# Designing a minibinder for a putative gamma-glutamylcyclotransferase

Our target is a putative gamma-glutamylcyclotransferase from unclassified Euryarchaeota.

Target sequence: MVDDVFAYGEFTKEPVLRRLLGRVPKRIPAKLRGYRRFLDDLLGHYNLVHDDNGLVEGELLLDISDDDLLAMDRFETEKYRRRVVSVETAAGASEAWCYFGKA

Starting minibinder: SVEEDMAELRREIARELRQIARLLEEAGRRGKLSRETYRRIAELIREASRELRSEGGYDDDDDEMVDLLMEAKFAHDRLQELKERSEAEQ

Every structure and binding effect here comes from computer prediction, not laboratory measurement.

## Step 1: Ser8, Met9, Tyr74

Where the binder takes serine in place of Glu8, methionine in place of Leu9 and tyrosine in place of Phe74, its predicted affinity plunges. Originally, Glu8 and Leu9 lie against target Lys13, Leu9 also meets target Pro15 and Val16, and Phe74 rests on target Thr77. The variant cannot be placed reliably, so the starting design remains the current lead.

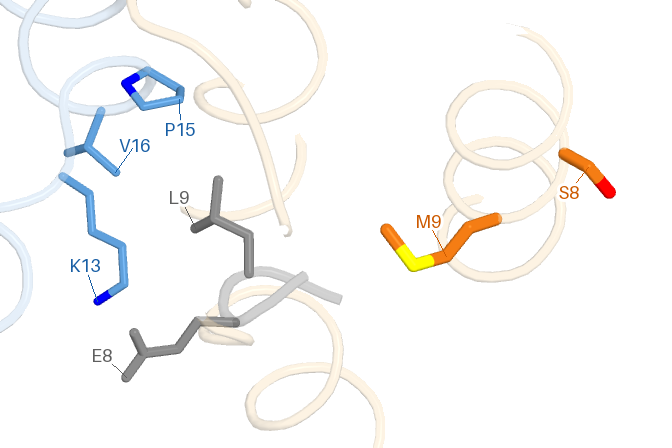
Ser8 and Met9 overlaid on the starting pose, with old side chains gray, new ones orange, and target Lys13, Pro15 and Val16 blue. Each close-up shows one of several predicted models, with close polar atoms joined by dashes; the text counts only contacts that most of the models share.

## Step 2: His2, Gln15, Met66

Once we put histidine in place of Val2, glutamine in place of Arg15 and methionine in place of Val66, the modelled interaction is badly undermined. Arg15 normally touches target Leu39, while Val66 nestles against target Pro15, Val16 and Arg19. Methionine may be too long there, though no dependable pose confirms it. We keep the lead.

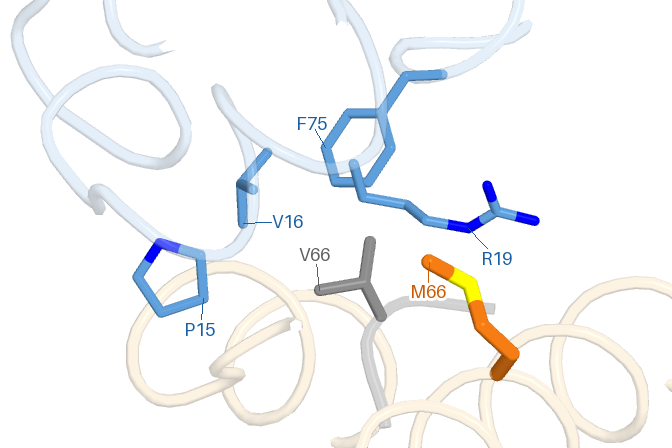
Met66 overlaid on the lead's pose, near target Pro15, Val16 and Arg19.

## Step 3: Thr2, Met69

In terms of predicted binding, threonine in place of Val2 with methionine in place of Leu69 is a long step backward. Val2 only grazes the target, whereas Leu69 leans on target Phe75. The variant's placement is too uncertain to blame either mutation, and we drop both.

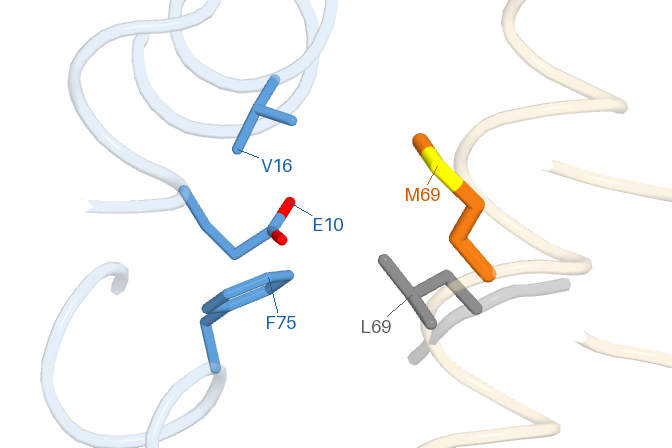
Met69 with target Glu10, Val16 and Phe75.

## Step 4: Val12, Val69

We evaluate valine in place of both Glu12 and Leu69. This binder is expected to bind far more weakly than the current lead, which stays. No clear pose emerges, but valine cannot reproduce Glu12's salt bridge to target Lys13, and at position 69 it may fall short of target Phe75.

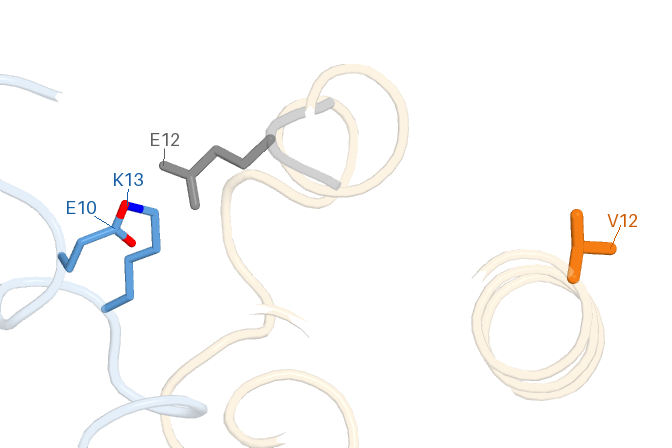
Val12 overlaid on the lead's pose, near target Glu10 and Lys13.

## Step 5: Asp8, Ala15, Leu70

In our screen, aspartate in place of Glu8, alanine in place of Arg15 and leucine in place of Met70 are predicted to weaken binding greatly. Asp8 still meets target Lys13, but Ala15 loses target Leu39. Leu70 keeps target Phe75 while trading target Leu20 for Arg74, and binder Leu9 leaves target Val16. Thinner hydrophobic packing may be the cost, and we keep none of these.

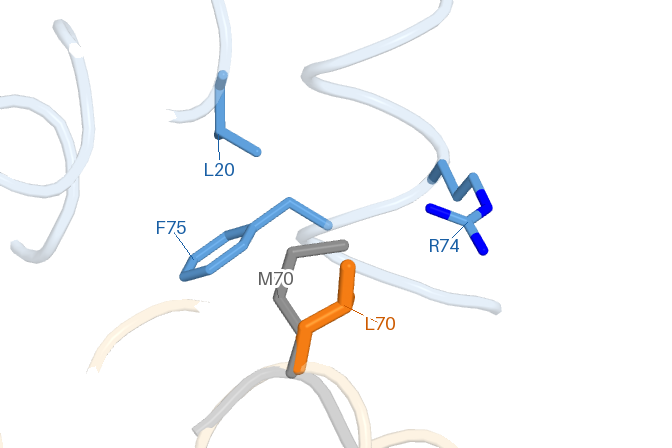
Leu70 with target Leu20, Arg74 and Phe75.

## Step 6: Trp9, Ser81

Where we put tryptophan in place of Leu9 and serine in place of Glu81, computed affinity falls steeply. Removing Glu81 should ease repulsion from target Glu78, but tryptophan may crowd Leu9's spot beside target Lys13, Pro15 and Val16. Without a trustworthy pose, that remains a guess. The lead stands.

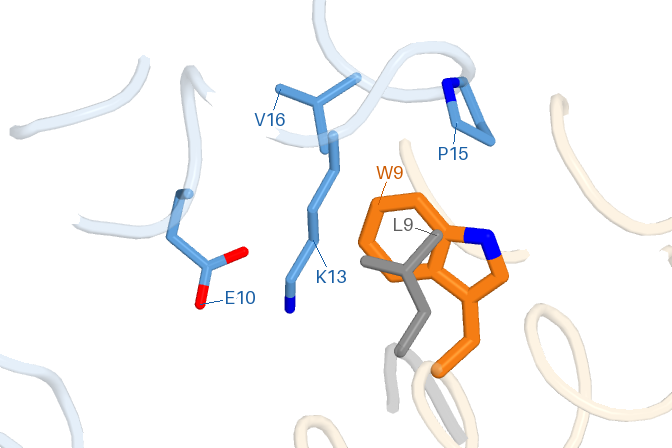
Trp9 with target Lys13, Pro15 and Val16.

## Step 7: Pro5, Pro6, Arg8

Once we have proline in place of both Asp5 and Met6, plus arginine in place of Glu8, the predicted interaction is severely undermined. The original trio covers the target from Lys13 to Pro15; the variant has no settled position. Prolines probably distort this first helix, and arginine may repel target Lys13. We discard all three.

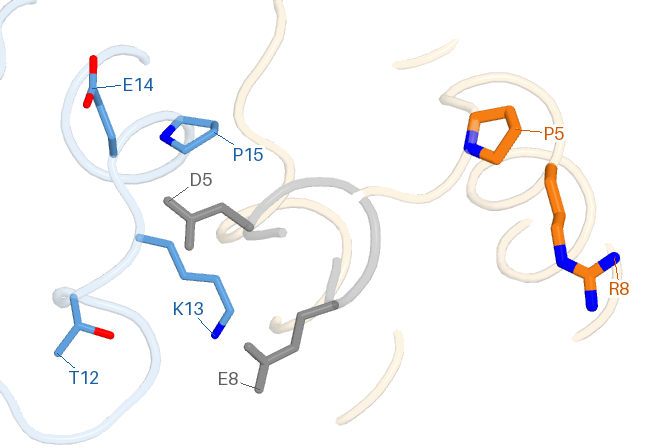
Pro5 and Arg8 overlaid on the lead's pose, near target Lys13, Glu14 and Pro15.

## Step 8: Ile15, Gln63, Trp67

For modelled binding, isoleucine in place of Arg15, glutamine in place of Asp63 and tryptophan in place of Asp67 are a major setback. Both aspartates meet target Arg19, Asp67 through a salt bridge. The new contacts are unresolved, but losing those charges plausibly hurts, as might disturbing Arg15's contact with target Leu39. The lead is unchanged.

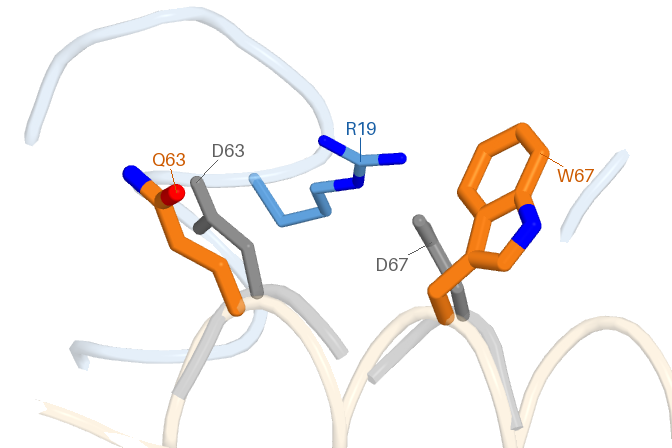
Gln63 and Trp67 with target Arg19.

## Step 9: Asp12, Arg73, Ala77

We evaluate aspartate in place of Glu12, arginine in place of Lys73 and alanine in place of Asp77. This binder is predicted to bind more strongly, and it becomes the current lead.

Look at position 73. Lysine already lies against target His45 and Phe75. Arginine, whose broad charged tip can serve several partners, adds hydrogen bonds to that histidine and the phenylalanine's backbone, plus a salt bridge to target Glu76. Asp12 keeps the bridge to target Lys13, and Ala77 touches target Thr77 as well as Lys79. Arginine is a tempting explanation, but the mutations arrive together.

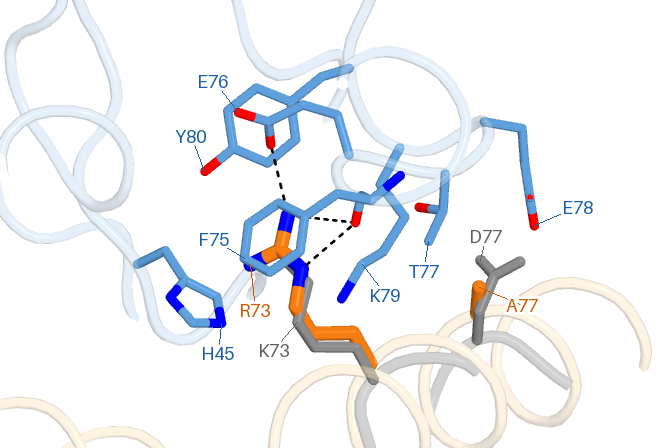
Arg73 and Ala77 with target His45, Phe75, Glu76, Thr77 and Lys79.

## Step 10: Leu16, Lys19, Val76

In our screen, leucine in place of Glu16, lysine in place of Gln19 and valine in place of His76 are predicted to strengthen binding, so we carry them forward. Leu16 gives up a hydrogen bond to target His45 but settles against both it and target Gly44. Lys19 retains the hydrogen bond to target Asp41's backbone. Val76 loses hydrogen bonds to target Leu42 and Lys79, and merely brushes target Leu43.

Elsewhere, binder Arg22 and Glu84 gain salt bridges to target Asp41 and Lys79, respectively. These and the new packing may outweigh the losses.

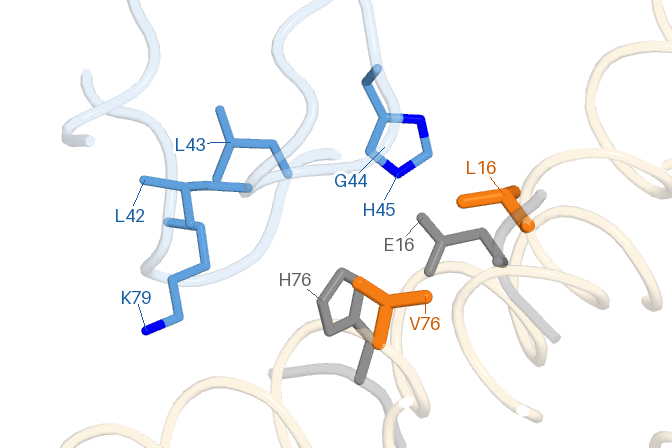
Leu16 and Val76 with target Leu43, Gly44, His45 and Lys79.

## Step 11: Lys2, Phe9, Val16

Where we put lysine in place of Val2, phenylalanine in place of Leu9 and valine in place of Leu16, expected affinity drops sharply. In the lead, which we keep, Val2 meets target Glu14, Leu9 makes only glancing contact, and Leu16 covers target Gly44 and His45. Valine may cover them poorly, but we have no reliable pose to check.

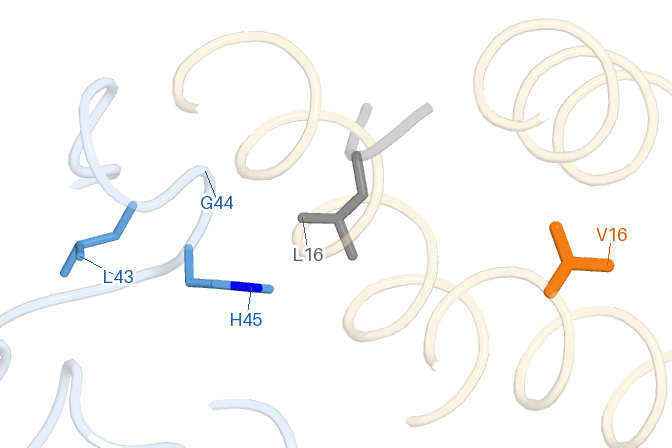
Val16 overlaid on the lead's pose, near target Leu43, Gly44 and His45.

## Step 12: Val16, Gly73, Leu74

Once we put valine in place of Leu16, glycine in place of Arg73 and leucine in place of Phe74, the computed interaction is greatly weakened. The pose is uncertain, but glycine removes arginine's whole network and may loosen the helix. Packing against target His45 and Thr77 could suffer too. We stay with the lead.

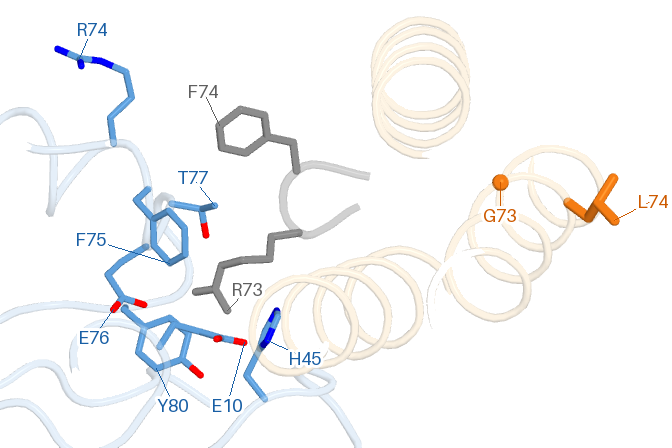
Gly73 and Leu74 overlaid on the lead's pose, near target His45, Phe75, Glu76 and Thr77.

## Step 13: Gln8, Lys77

In terms of predicted binding, glutamine in place of Glu8 with lysine in place of Ala77 is a large step backward. Glutamine forfeits the salt bridge Glu8 now makes to target Lys13, and Lys77 would bring positive charge beside target Lys79. Either could hurt, though the variant lacks a convincing placement. Neither is kept.

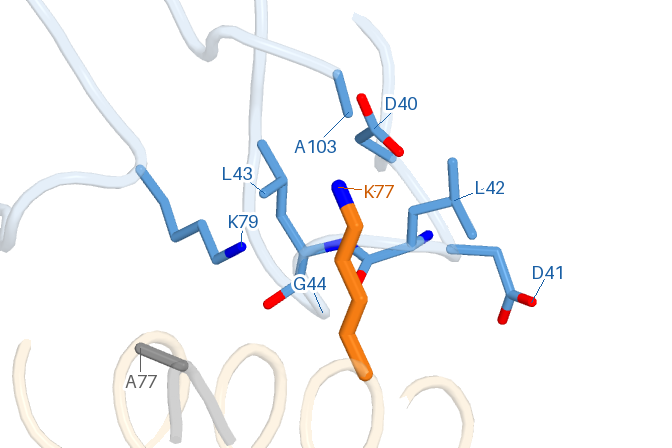
Lys77 overlaid on the lead's pose, near target Leu42, Leu43 and Lys79.

## Step 14: Arg12, Lys73

We evaluate arginine in place of Asp12 and lysine in place of Arg73. This binder is predicted to bind far more weakly than the current lead. Arg12 pairs with target Glu10 but abandons target Lys13. Lys73 keeps target His45 yet loses target Glu76 and the backbone bond to target Phe75. The new charge pair apparently cannot cover the losses, so the lead holds.

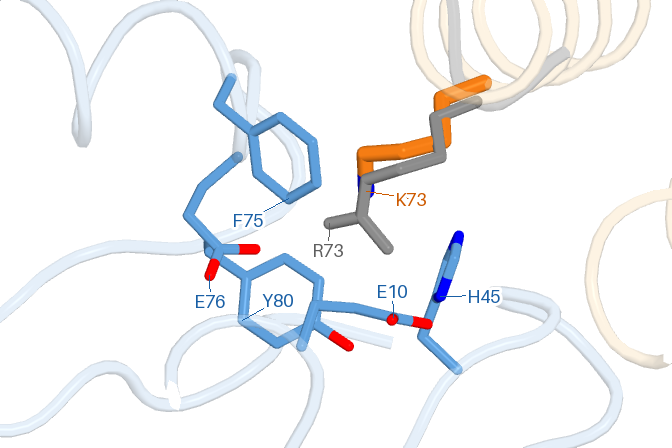
Lys73 with target His45, Phe75 and Glu76.

## Step 15: Tyr62, Phe69, Pro84

In our screen, tyrosine in place of Asp62, phenylalanine in place of Leu69 and proline in place of Glu84 are predicted to weaken binding severely. Asp62 hardly reaches the target, but Leu69 fits against target Glu10 and Phe75, where a ring may be too bulky. Proline also removes Glu84's bridge to target Lys79. No firm pose separates these possibilities, and we retain the lead.

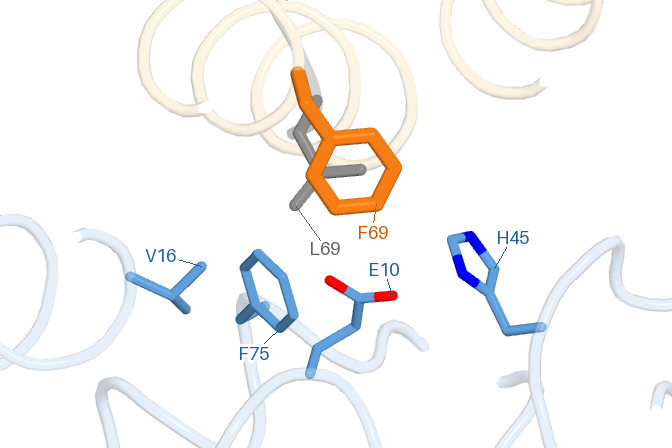
Phe69 with target Glu10, Val16, His45 and Phe75.

## Step 16: Pro22, Leu80

Where we put proline in place of Arg22 and leucine in place of Gln80, predicted affinity climbs, giving us a new lead. Gln80 only skims the surface, whereas Leu80 rests against target Leu43 and Lys79. Pro22 loses the bridge to target Asp41, while binder Lys19 gains a hydrogen bond to target Leu42's backbone. Leucine's nonpolar packing plausibly helps, but we cannot separate its effect from proline's.

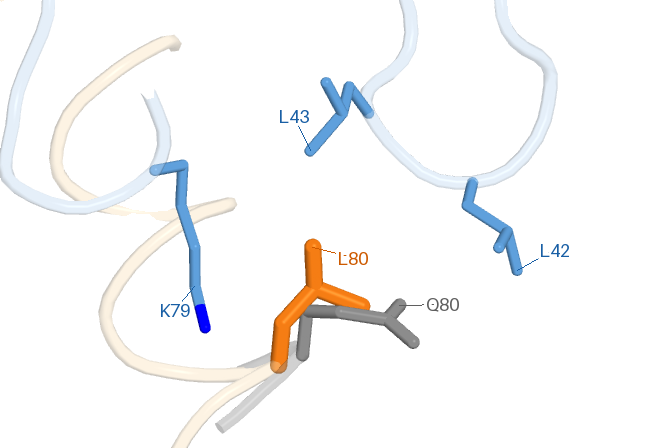
Leu80 with target Leu42, Leu43 and Lys79.

## Step 17: Glu16, Lys73

Once we restore glutamate in place of Leu16 and lysine in place of Arg73, the modelled interaction is heavily undermined. Glu16 regains its hydrogen bond to target His45 but sacrifices the packing there. Lys73 keeps target Phe75 while losing target His45 and Glu76. Notice that both returns to lysine lose the Glu76 bridge, suggesting it matters. The lead stays.

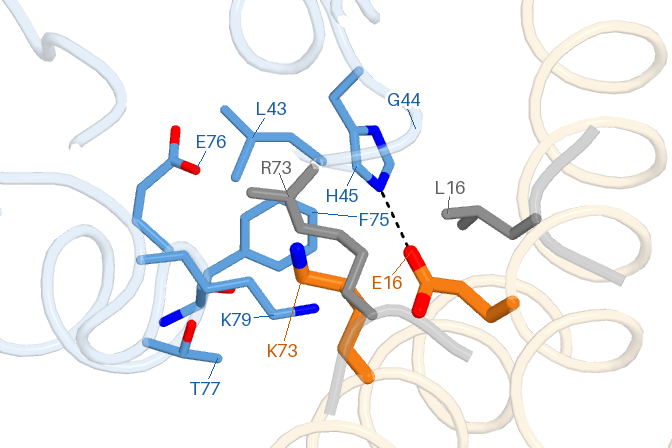
Glu16 and Lys73 with target Gly44, His45, Phe75 and Glu76.

## Step 18: Glu46, Gln74, Asp82

For computed binding, glutamate in place of Arg46, glutamine in place of Phe74 and aspartate in place of Leu82 are a major loss. Of the originals, only Phe74 steadily touches the target, at Thr77. The variant's pose is unresolved; losing that ring may matter, or the new acids may destabilize the binder itself. We leave these behind.

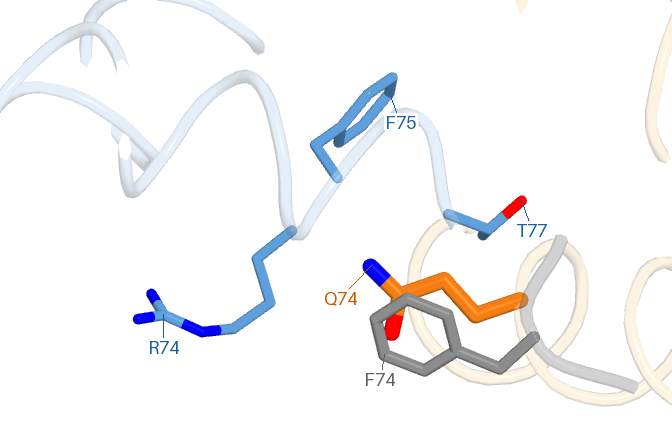
Gln74 overlaid on the lead's pose, near target Arg74, Phe75 and Thr77.

## Step 19: Glu11, Pro55

We evaluate glutamate in place of Arg11 and proline in place of Glu55. This binder is expected to bind about as strongly as the current lead, which we keep. Neither position, in the first helix and a loop respectively, steadily touches the target before or after. Binder Leu9 gains contact with target Lys13 and Val16, without evident benefit.

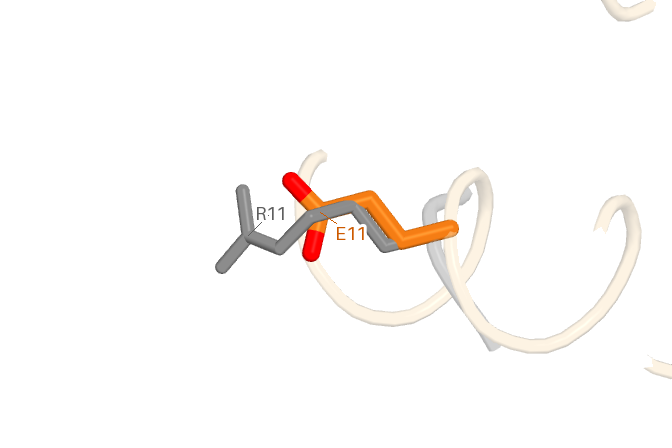
Glu11, with no target residue close enough to draw.

## What this target wants

So our best design comes from step 16, with far better predicted binding than the start. It carries Asp12, Leu16, Lys19, Pro22, Arg73, Val76, Ala77 and Leu80.

Final sequence: SVEEDMAELRRDIARLLRKIAPLLEEAGRRGKLSRETYRRIAELIREASRELRSEGGYDDDDDEMVDLLMEARFAVARLLELKERSEAEQ

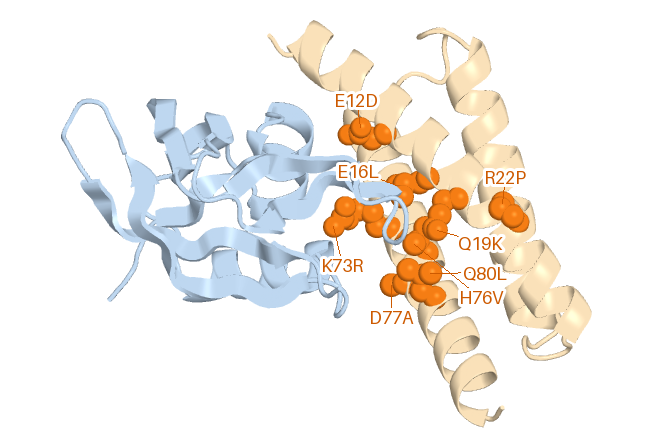
The final complex, with the target pale blue, the binder pale orange and mutated side chains as orange spheres.

On the binder's first helix, the predictions favor acids at 8 and 12 for target Lys13, leucine at 16 against target Gly44 and His45, and long hydrogen bond donors at 15 and 19 for the target's backbone. Binder Asp5 and Met6 cover target Pro15.

On the third helix, they favor acids at 63 and 67 beside target Arg19, and arginine at 73 linking target His45, Phe75 and Glu76. Binder Val66, Leu69, Met70, Phe74, Ala77 and Leu80 supply nonpolar packing, while Glu81 and Glu84 pair with target Lys79.

They disfavor designs that shorten Arg73, neutralize the acids facing target Lys13 or Arg19, reshape Leu16, Val66 or Leu69, or put prolines at 5 and 6. Since every step combines mutations, take these as inferences about each position.